A threonine on an exposed strand of holo-[acyl-carrier-protein] synthase lay at the center of the site studied here, offering a 69-residue minibinder both a hydrogen-bonding partner and a small surface for packing.

Target sequence: MPEVVGLGTDLCEISRMAEALARHGDRFAEKVLGPQELVLFAARRARAPARGAAFLATRFAAKEALAKALGTGMRPPMGFQACELLPNEAGQPEWHWHGALAELMKMRGWRALVSVSDERTLASATVLLQKEN

Starting binder: MVFFPARDRLPRRARRPGNRRLPRRFERALERAIRRLLAAPDPAAQLRGFHRRYRRLVRELLEAVERAQ

Predicted complex (target, then binder):
């Protein structure tokens, strides 16, 4: 059986992201989201501002949950720019690792599984970190 | 060592000063759900189910806080 390395959960109020965007503009989104995530964010926000805020909240929660599963917090090799959570062809979220975090995951033989959801007020995420065979 | 940081940033309305019964009940229920997940033969296969239960526990906490006001 694959060994569990860590588990993390997080919640993010969608209004918190809406308020941060209103206060700090797109610079806030650019700190949380990587380049490909920003394309998705822009598309969601073009449909409705609330969809942009919800998308941002899901990624914030997912990356915080990953940081908890890793045990590092948002400190190197983990950080908001260390990874992106992008839909695969089936529309399911998959992690894309960058920089030092990519090296860590490869060297340790780890994979991260994620479940994300949102509702009107809350985004939530659960990350399960496992060692591969 | 397996790392399980189960503490979450709860919504502000659930973290009222002086009322710790509801958050503690939530924390205990979440801990039980985590233990069940990790005891499963294949925790990866149970991840979506665990996440649905996590959301249910959060919803129940928030509803209980609302009723207490």

That threonine, target T9, initially met binder D8 from a loop and binder F50 and Y54 from the second helix. All structures and effects on binding described here came from computation, not experiment. Each trial edited the best design so far, called the parent sequence.

## Trial 1: Both helices

I34A/R48M/Y54F was computed to be favorable and became the parent sequence. Without its hydroxyl, binder residue 54 still packed against target T9 and L11 and also reached S124, suggesting that a plain ring suited this patch. Binder A34 largely withdrew from target L7, while M48 only grazed target S115, as arginine had. No single edit could be credited.

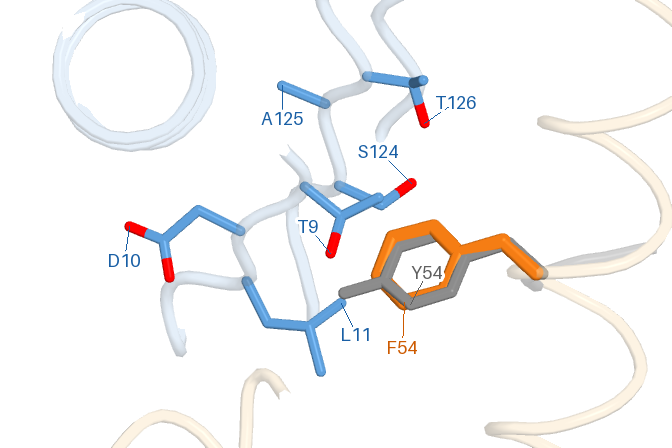
Y54F, with the old side chain in gray, the new in orange, and target residues including T9, L11 and S124 in blue. Each close-up shows one of several predicted models, with close polar atoms joined by dashes; some don't hold up in repeat predictions, and the text doesn't count them.

## Trial 2: The first strand and loop

F3G/F4P/A6G was computed to be strongly unfavorable. Binder F3 had rested on target L7, with F4 and A6 brushing target K68. None of the replacements held a steady contact and the binder shifted, perhaps because the glycines loosened this segment.

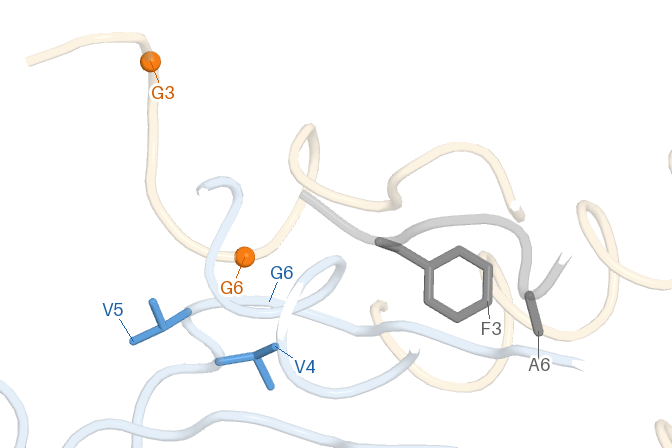
F3G and A6G near target V4, V5 and G6, with the old binder overlaid on the new pose.

## Trial 3: Positions 4 and 5

F4L/P5V was computed to be favorable and was carried forward. Binder L4 remained peripheral, but V5 hydrogen-bonded through the backbone to target T9 and packed against L11, where proline had only skimmed K68. Binder F3 also gained backbone pairing with target T9. Unlike proline, valine has a backbone NH and favors extended chains, which may have helped.

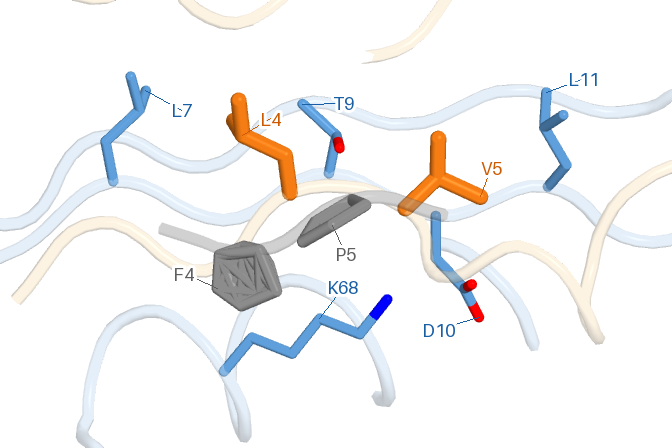
P5V and F4L beside target L7, T9, L11 and K68.

## Trial 4: Positions 3 and 6

The computed effect of F3Y/A6P was unfavorable. Binder residue 3 stayed paired with target L7 but lost its backbone bond to T9 and its packing on K68. Binder P6 made as little contact as alanine had, so any harm from it may have been conformational.

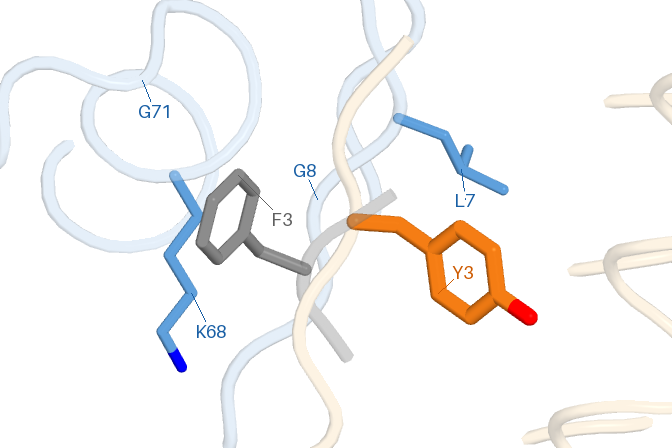
F3Y beside target L7, K68 and G71.

## Trial 5: Positions 34 and 50

A34I/F50R was computed to be highly unfavorable, and the binder could not be placed reliably. Since isoleucine had been accommodated in the starting design, the likelier cause was the charge replacing binder F50, whose ring had covered target T9 and T126.

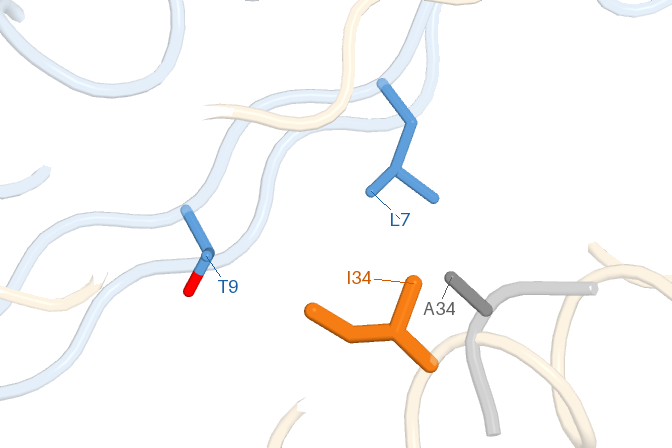
A34I near target L7 and T9.

## Trial 6: Positions 1 and 47

M1P/L47F was computed to be roughly neutral, so the parent sequence stood. Binder residue 1 gave up backbone pairing with target V5 and settled against A69, L70 and G71. Binder F47 kept leucine's contacts and added target S115, V127 and L128, while binder H51 lost its hydrogen bond to target S124. Gains and losses may have canceled.

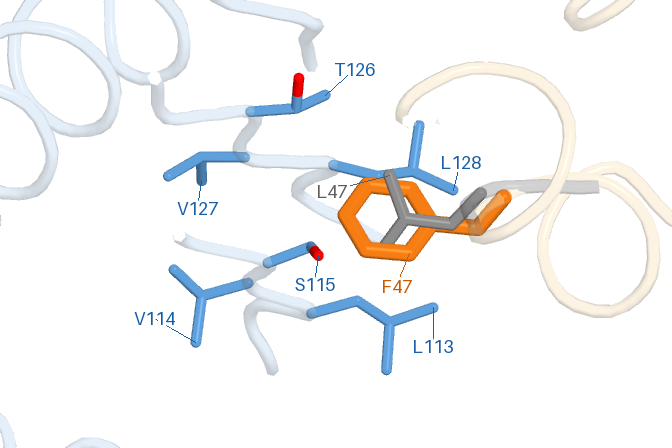
L47F against target L113 to S115 and T126 to L128.

## Trial 7: Positions 3, 6 and 47

F3G/A6P/L47F was computed to be strongly unfavorable. Binder F47 again broadened its packing, but G3 lost target T9 and K68, P6 had no lasting contact, and M1 came unpaired as the binder moved. The damage probably arose near the binder's N-terminus.

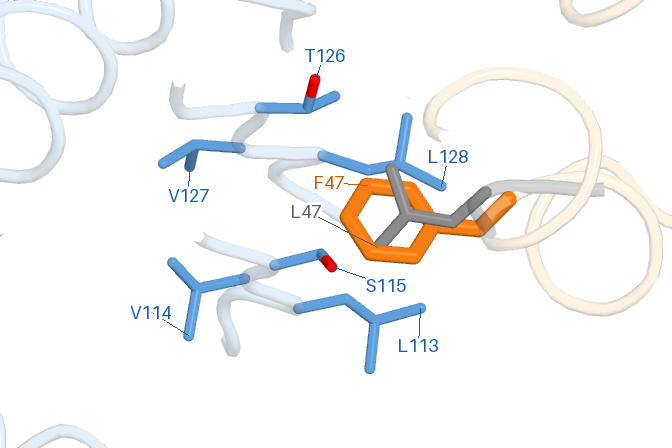
L47F with target L113, S115, T126 and L128.

## Trial 8: Positions 5 and 54

V5I/F54L was computed to be unfavorable. Both new side chains met target T9, but neither kept the packing on L11, and backbone bonds to target V5 and T9 disappeared. Shape, beyond hydrophobicity alone, appeared to matter.

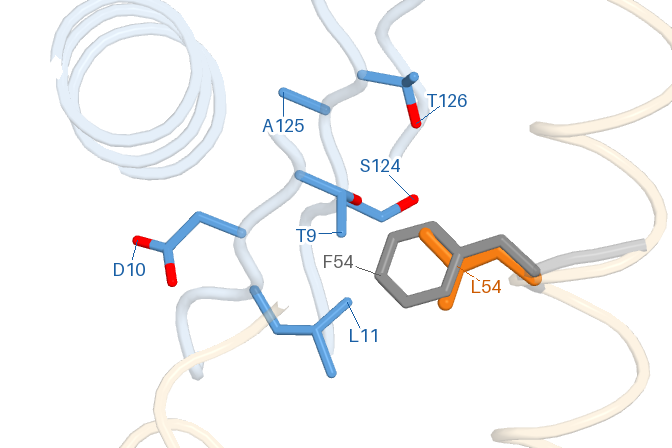
F54L near target T9, L11 and S124.

## Trial 9: Positions 5, 42 and 44

For V5S/D42L/A44V, the computed outcome was very unfavorable, with no dependable model of the complex. Binder D42 and A44 had been marginal, so a plausible cause was the exchange of V5, which had packed on target L11, for a small polar residue.

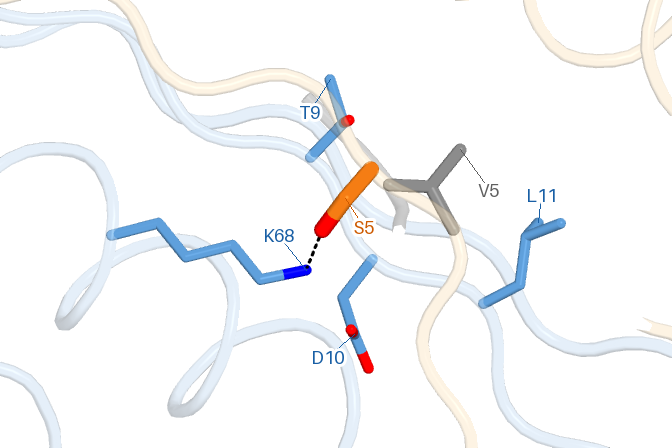
V5S near target T9, D10 and L11.

## Trial 10: Positions 9, 51 and 58

R9K/H51Y/V58F was computed to be strongly unfavorable and left the binding mode uncertain. Binder R9 had formed salt bridges with target D10 and E64, and binder V58 had touched target L11. Binder H51 had hydrogen-bonded to target S117, S124 and T126, a hydroxyl cluster that the longer tyrosine may not have fitted.

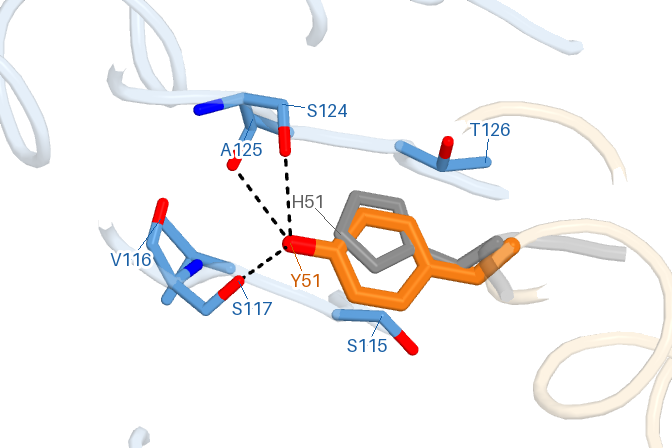
H51Y among target S115, S117, S124 and T126.

## Trial 11: Positions 5, 50 and 51

V5H/F50T/H51Y was computed to be highly unfavorable, and no convincing placement emerged. The original side chains had covered target L11, T9 and the hydroxyl cluster, respectively, so several supports were probably disturbed together.

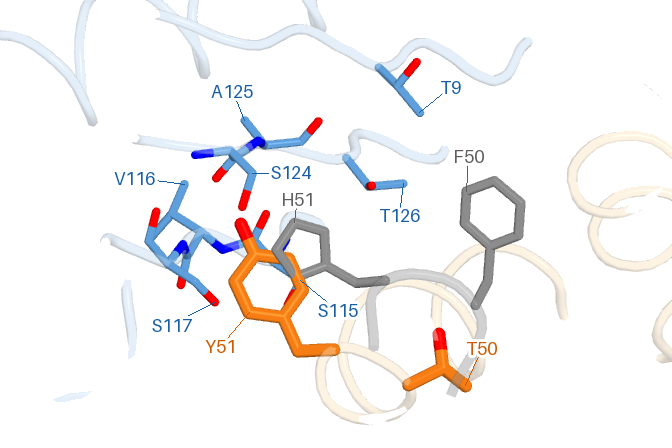
H51Y and F50T, overlaid on the earlier pose, near target T9, S124 and T126.

## Trial 12: Positions 50 and 54

The pair F50L/F54L was computed to be strongly unfavorable. Binder residue 50 left target T9 and T126 for L7, and binder L54 only grazed target T9 and L11. Leucine apparently could not cover this surface as the broad aromatic rings had.

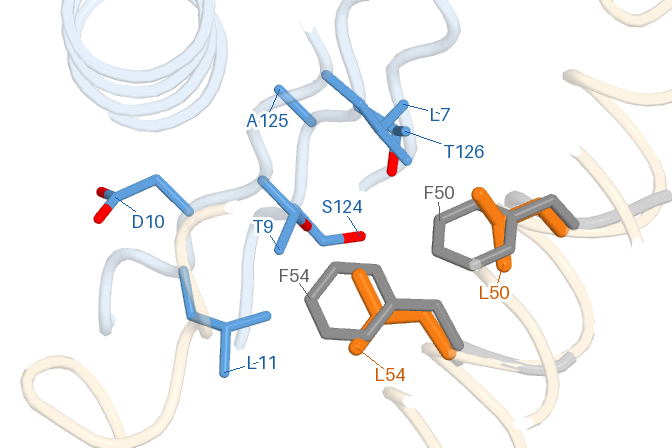
F54L and F50L with target L7, T9, L11 and T126.

## Trial 13: Positions 41 and 47

P41M/L47T was computed to be very unfavorable, yielding no trustworthy complex. Binder P41 had scarcely reached target M1, whereas binder L47 had nestled against target L113, V114 and T126. Threonine was perhaps too short and polar for that largely nonpolar patch.

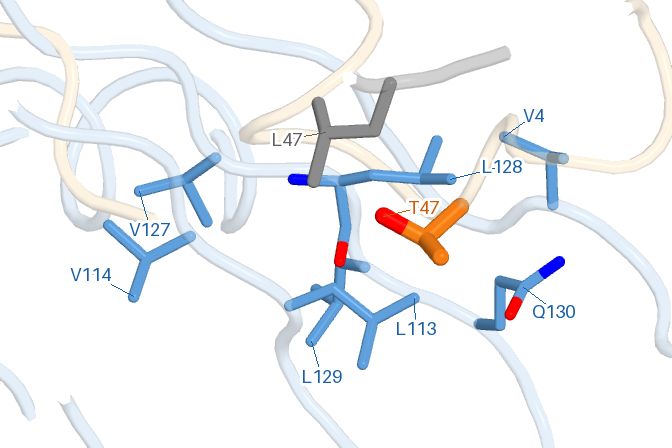
L47T, overlaid on the earlier pose, near target L113, V114 and L128.

## Trial 14: Positions 3, 11 and 55

F3I/P11L/R55S had an unfavorable computed effect. Binder I3 lost the backbone pairing with target L7 and T9, and binder L11 lost proline's contact with target L122. Binder S55 hydrogen-bonded to target S124 but could not replace arginine's salt bridge to E119. Any of these losses could have contributed.

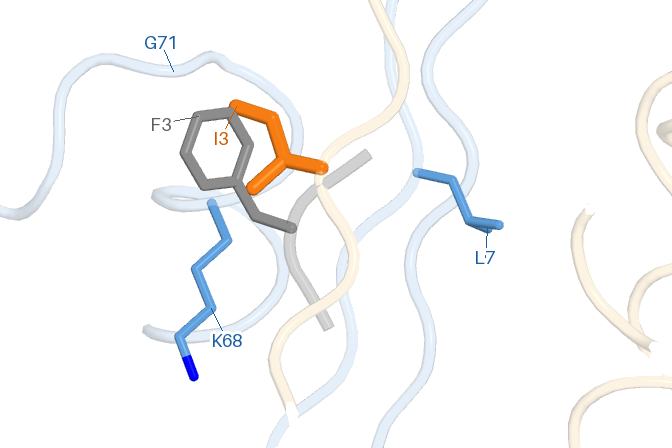
F3I beside target L7, K68 and G71.

## Trial 15: Positions 47 and 54

L47N/F54Q was computed to be strongly unfavorable, and the binder's position was unresolved. Polar amides replaced hydrophobic groups that had lain against target L113, V114 and L11, where shedding their water would presumably have been costly.

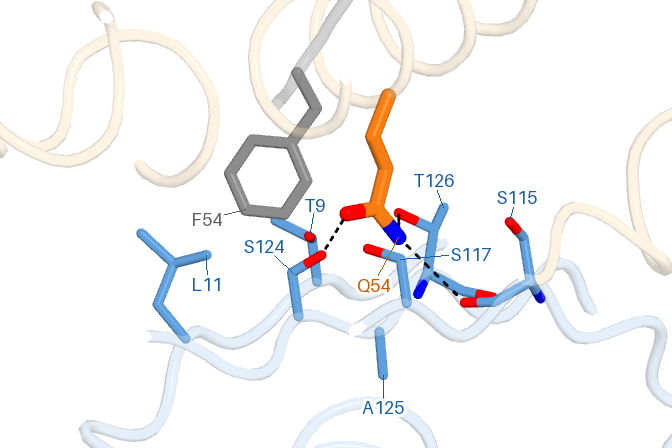
F54Q near target T9, L11 and S124.

## Trial 16: Positions 9, 12 and 54

R9H/R12N/F54Y was computed to be unfavorable. Binder H9 lost the salt bridges to target D10 and E64, while binder residue 12 stayed peripheral. Binder Y54 gained a hydrogen bond to the backbone of target D10, but strand pairing with target V5 and L7 was lost. The new bond seemed insufficient compensation.

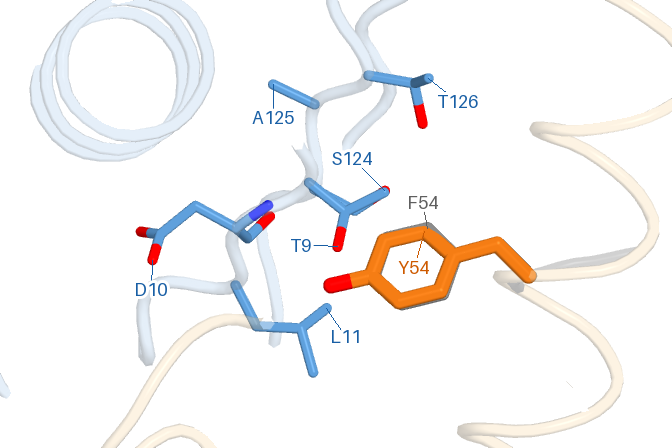
F54Y beside target T9, D10 and L11.

## Trial 17: The first helix

The computed result of L30E/A34T was unfavorable. Binder E30 turned a glancing contact with target T9 into a hydrogen bond, and binder T34 remained at the fringe of target L7. However, binder F3 lost its bond to T9, and binder H51 its bonds to target S117 and T126, suggesting a poor exchange.

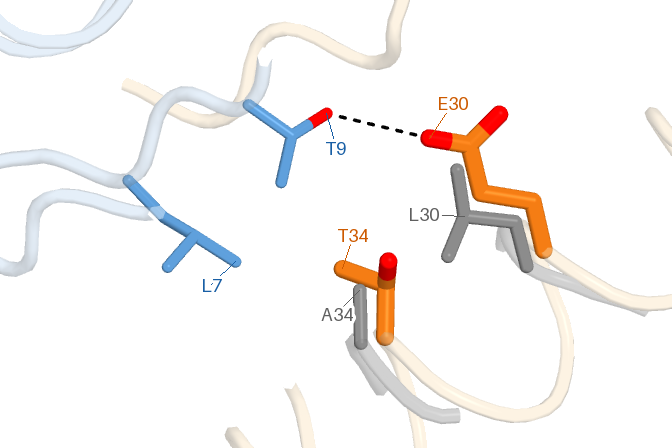
L30E and A34T near target L7 and T9.

## Trial 18: Positions 1 and 3

M1P/F3Y was computed to be favorable and was kept. Binder P1 again traded pairing with target V5 for packing on A69, L70 and G71. Binder Y3 preserved phenylalanine's contacts with target L7, T9 and K68, and binder L4 and V5 added packing along the target strand. Both edits had appeared earlier in combinations that brought no gain, so their value seemed to depend on the accompanying changes.

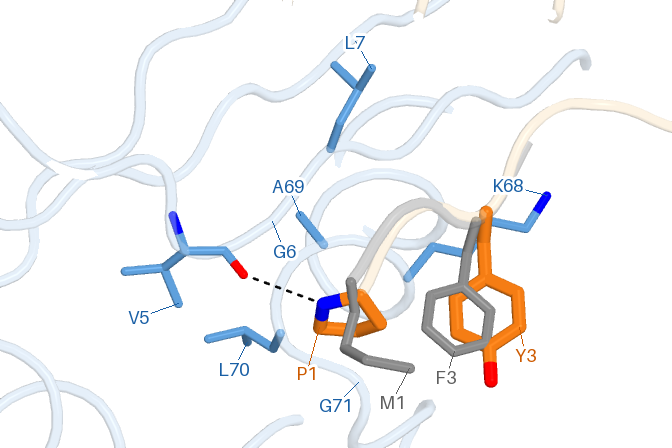
M1P and F3Y with target L7 and K68 to G71.

## The resulting design

The design from trial 18 was the best overall, and was computed to be far more favorable than the start. It carried M1P/F3Y/F4L/P5V/I34A/R48M/Y54F.

Final binder: PVYLVARDRLPRRARRPGNRRLPRRFERALERAARRLLAAPDPAAQLMGFHRRFRRLVRELLEAVERAQ

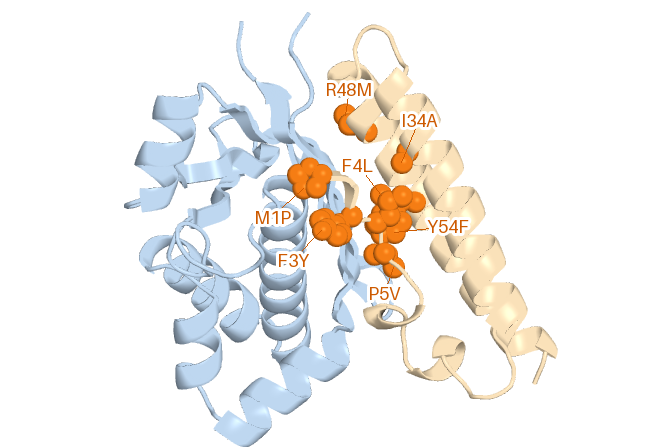
The final complex, with the target in pale blue, the binder in pale orange, and side chains that differ from the start as orange spheres.

Because edits always came in groups, preferences at single positions remained inferences. The predictions favored a binder strand paired with the backbone of target L7 and T9. This worked best with binder P1 against target A69 to G71, an aromatic residue 3 against target K68, and valine at position 5 against target L11.

On the binder's second helix, they favored a sizable hydrophobic residue at 47, phenylalanines at 50 and 54 over target T9, and histidine at 51 among the target's hydroxyls. Binder arginines at 9 and 55 complemented target D10 and E119. The predictions disfavored combinations that put glycine at binder position 3, proline at 6, polar residues at 5, 47, 50 or 54, leucines in place of the helix's phenylalanines, or tyrosine at 51.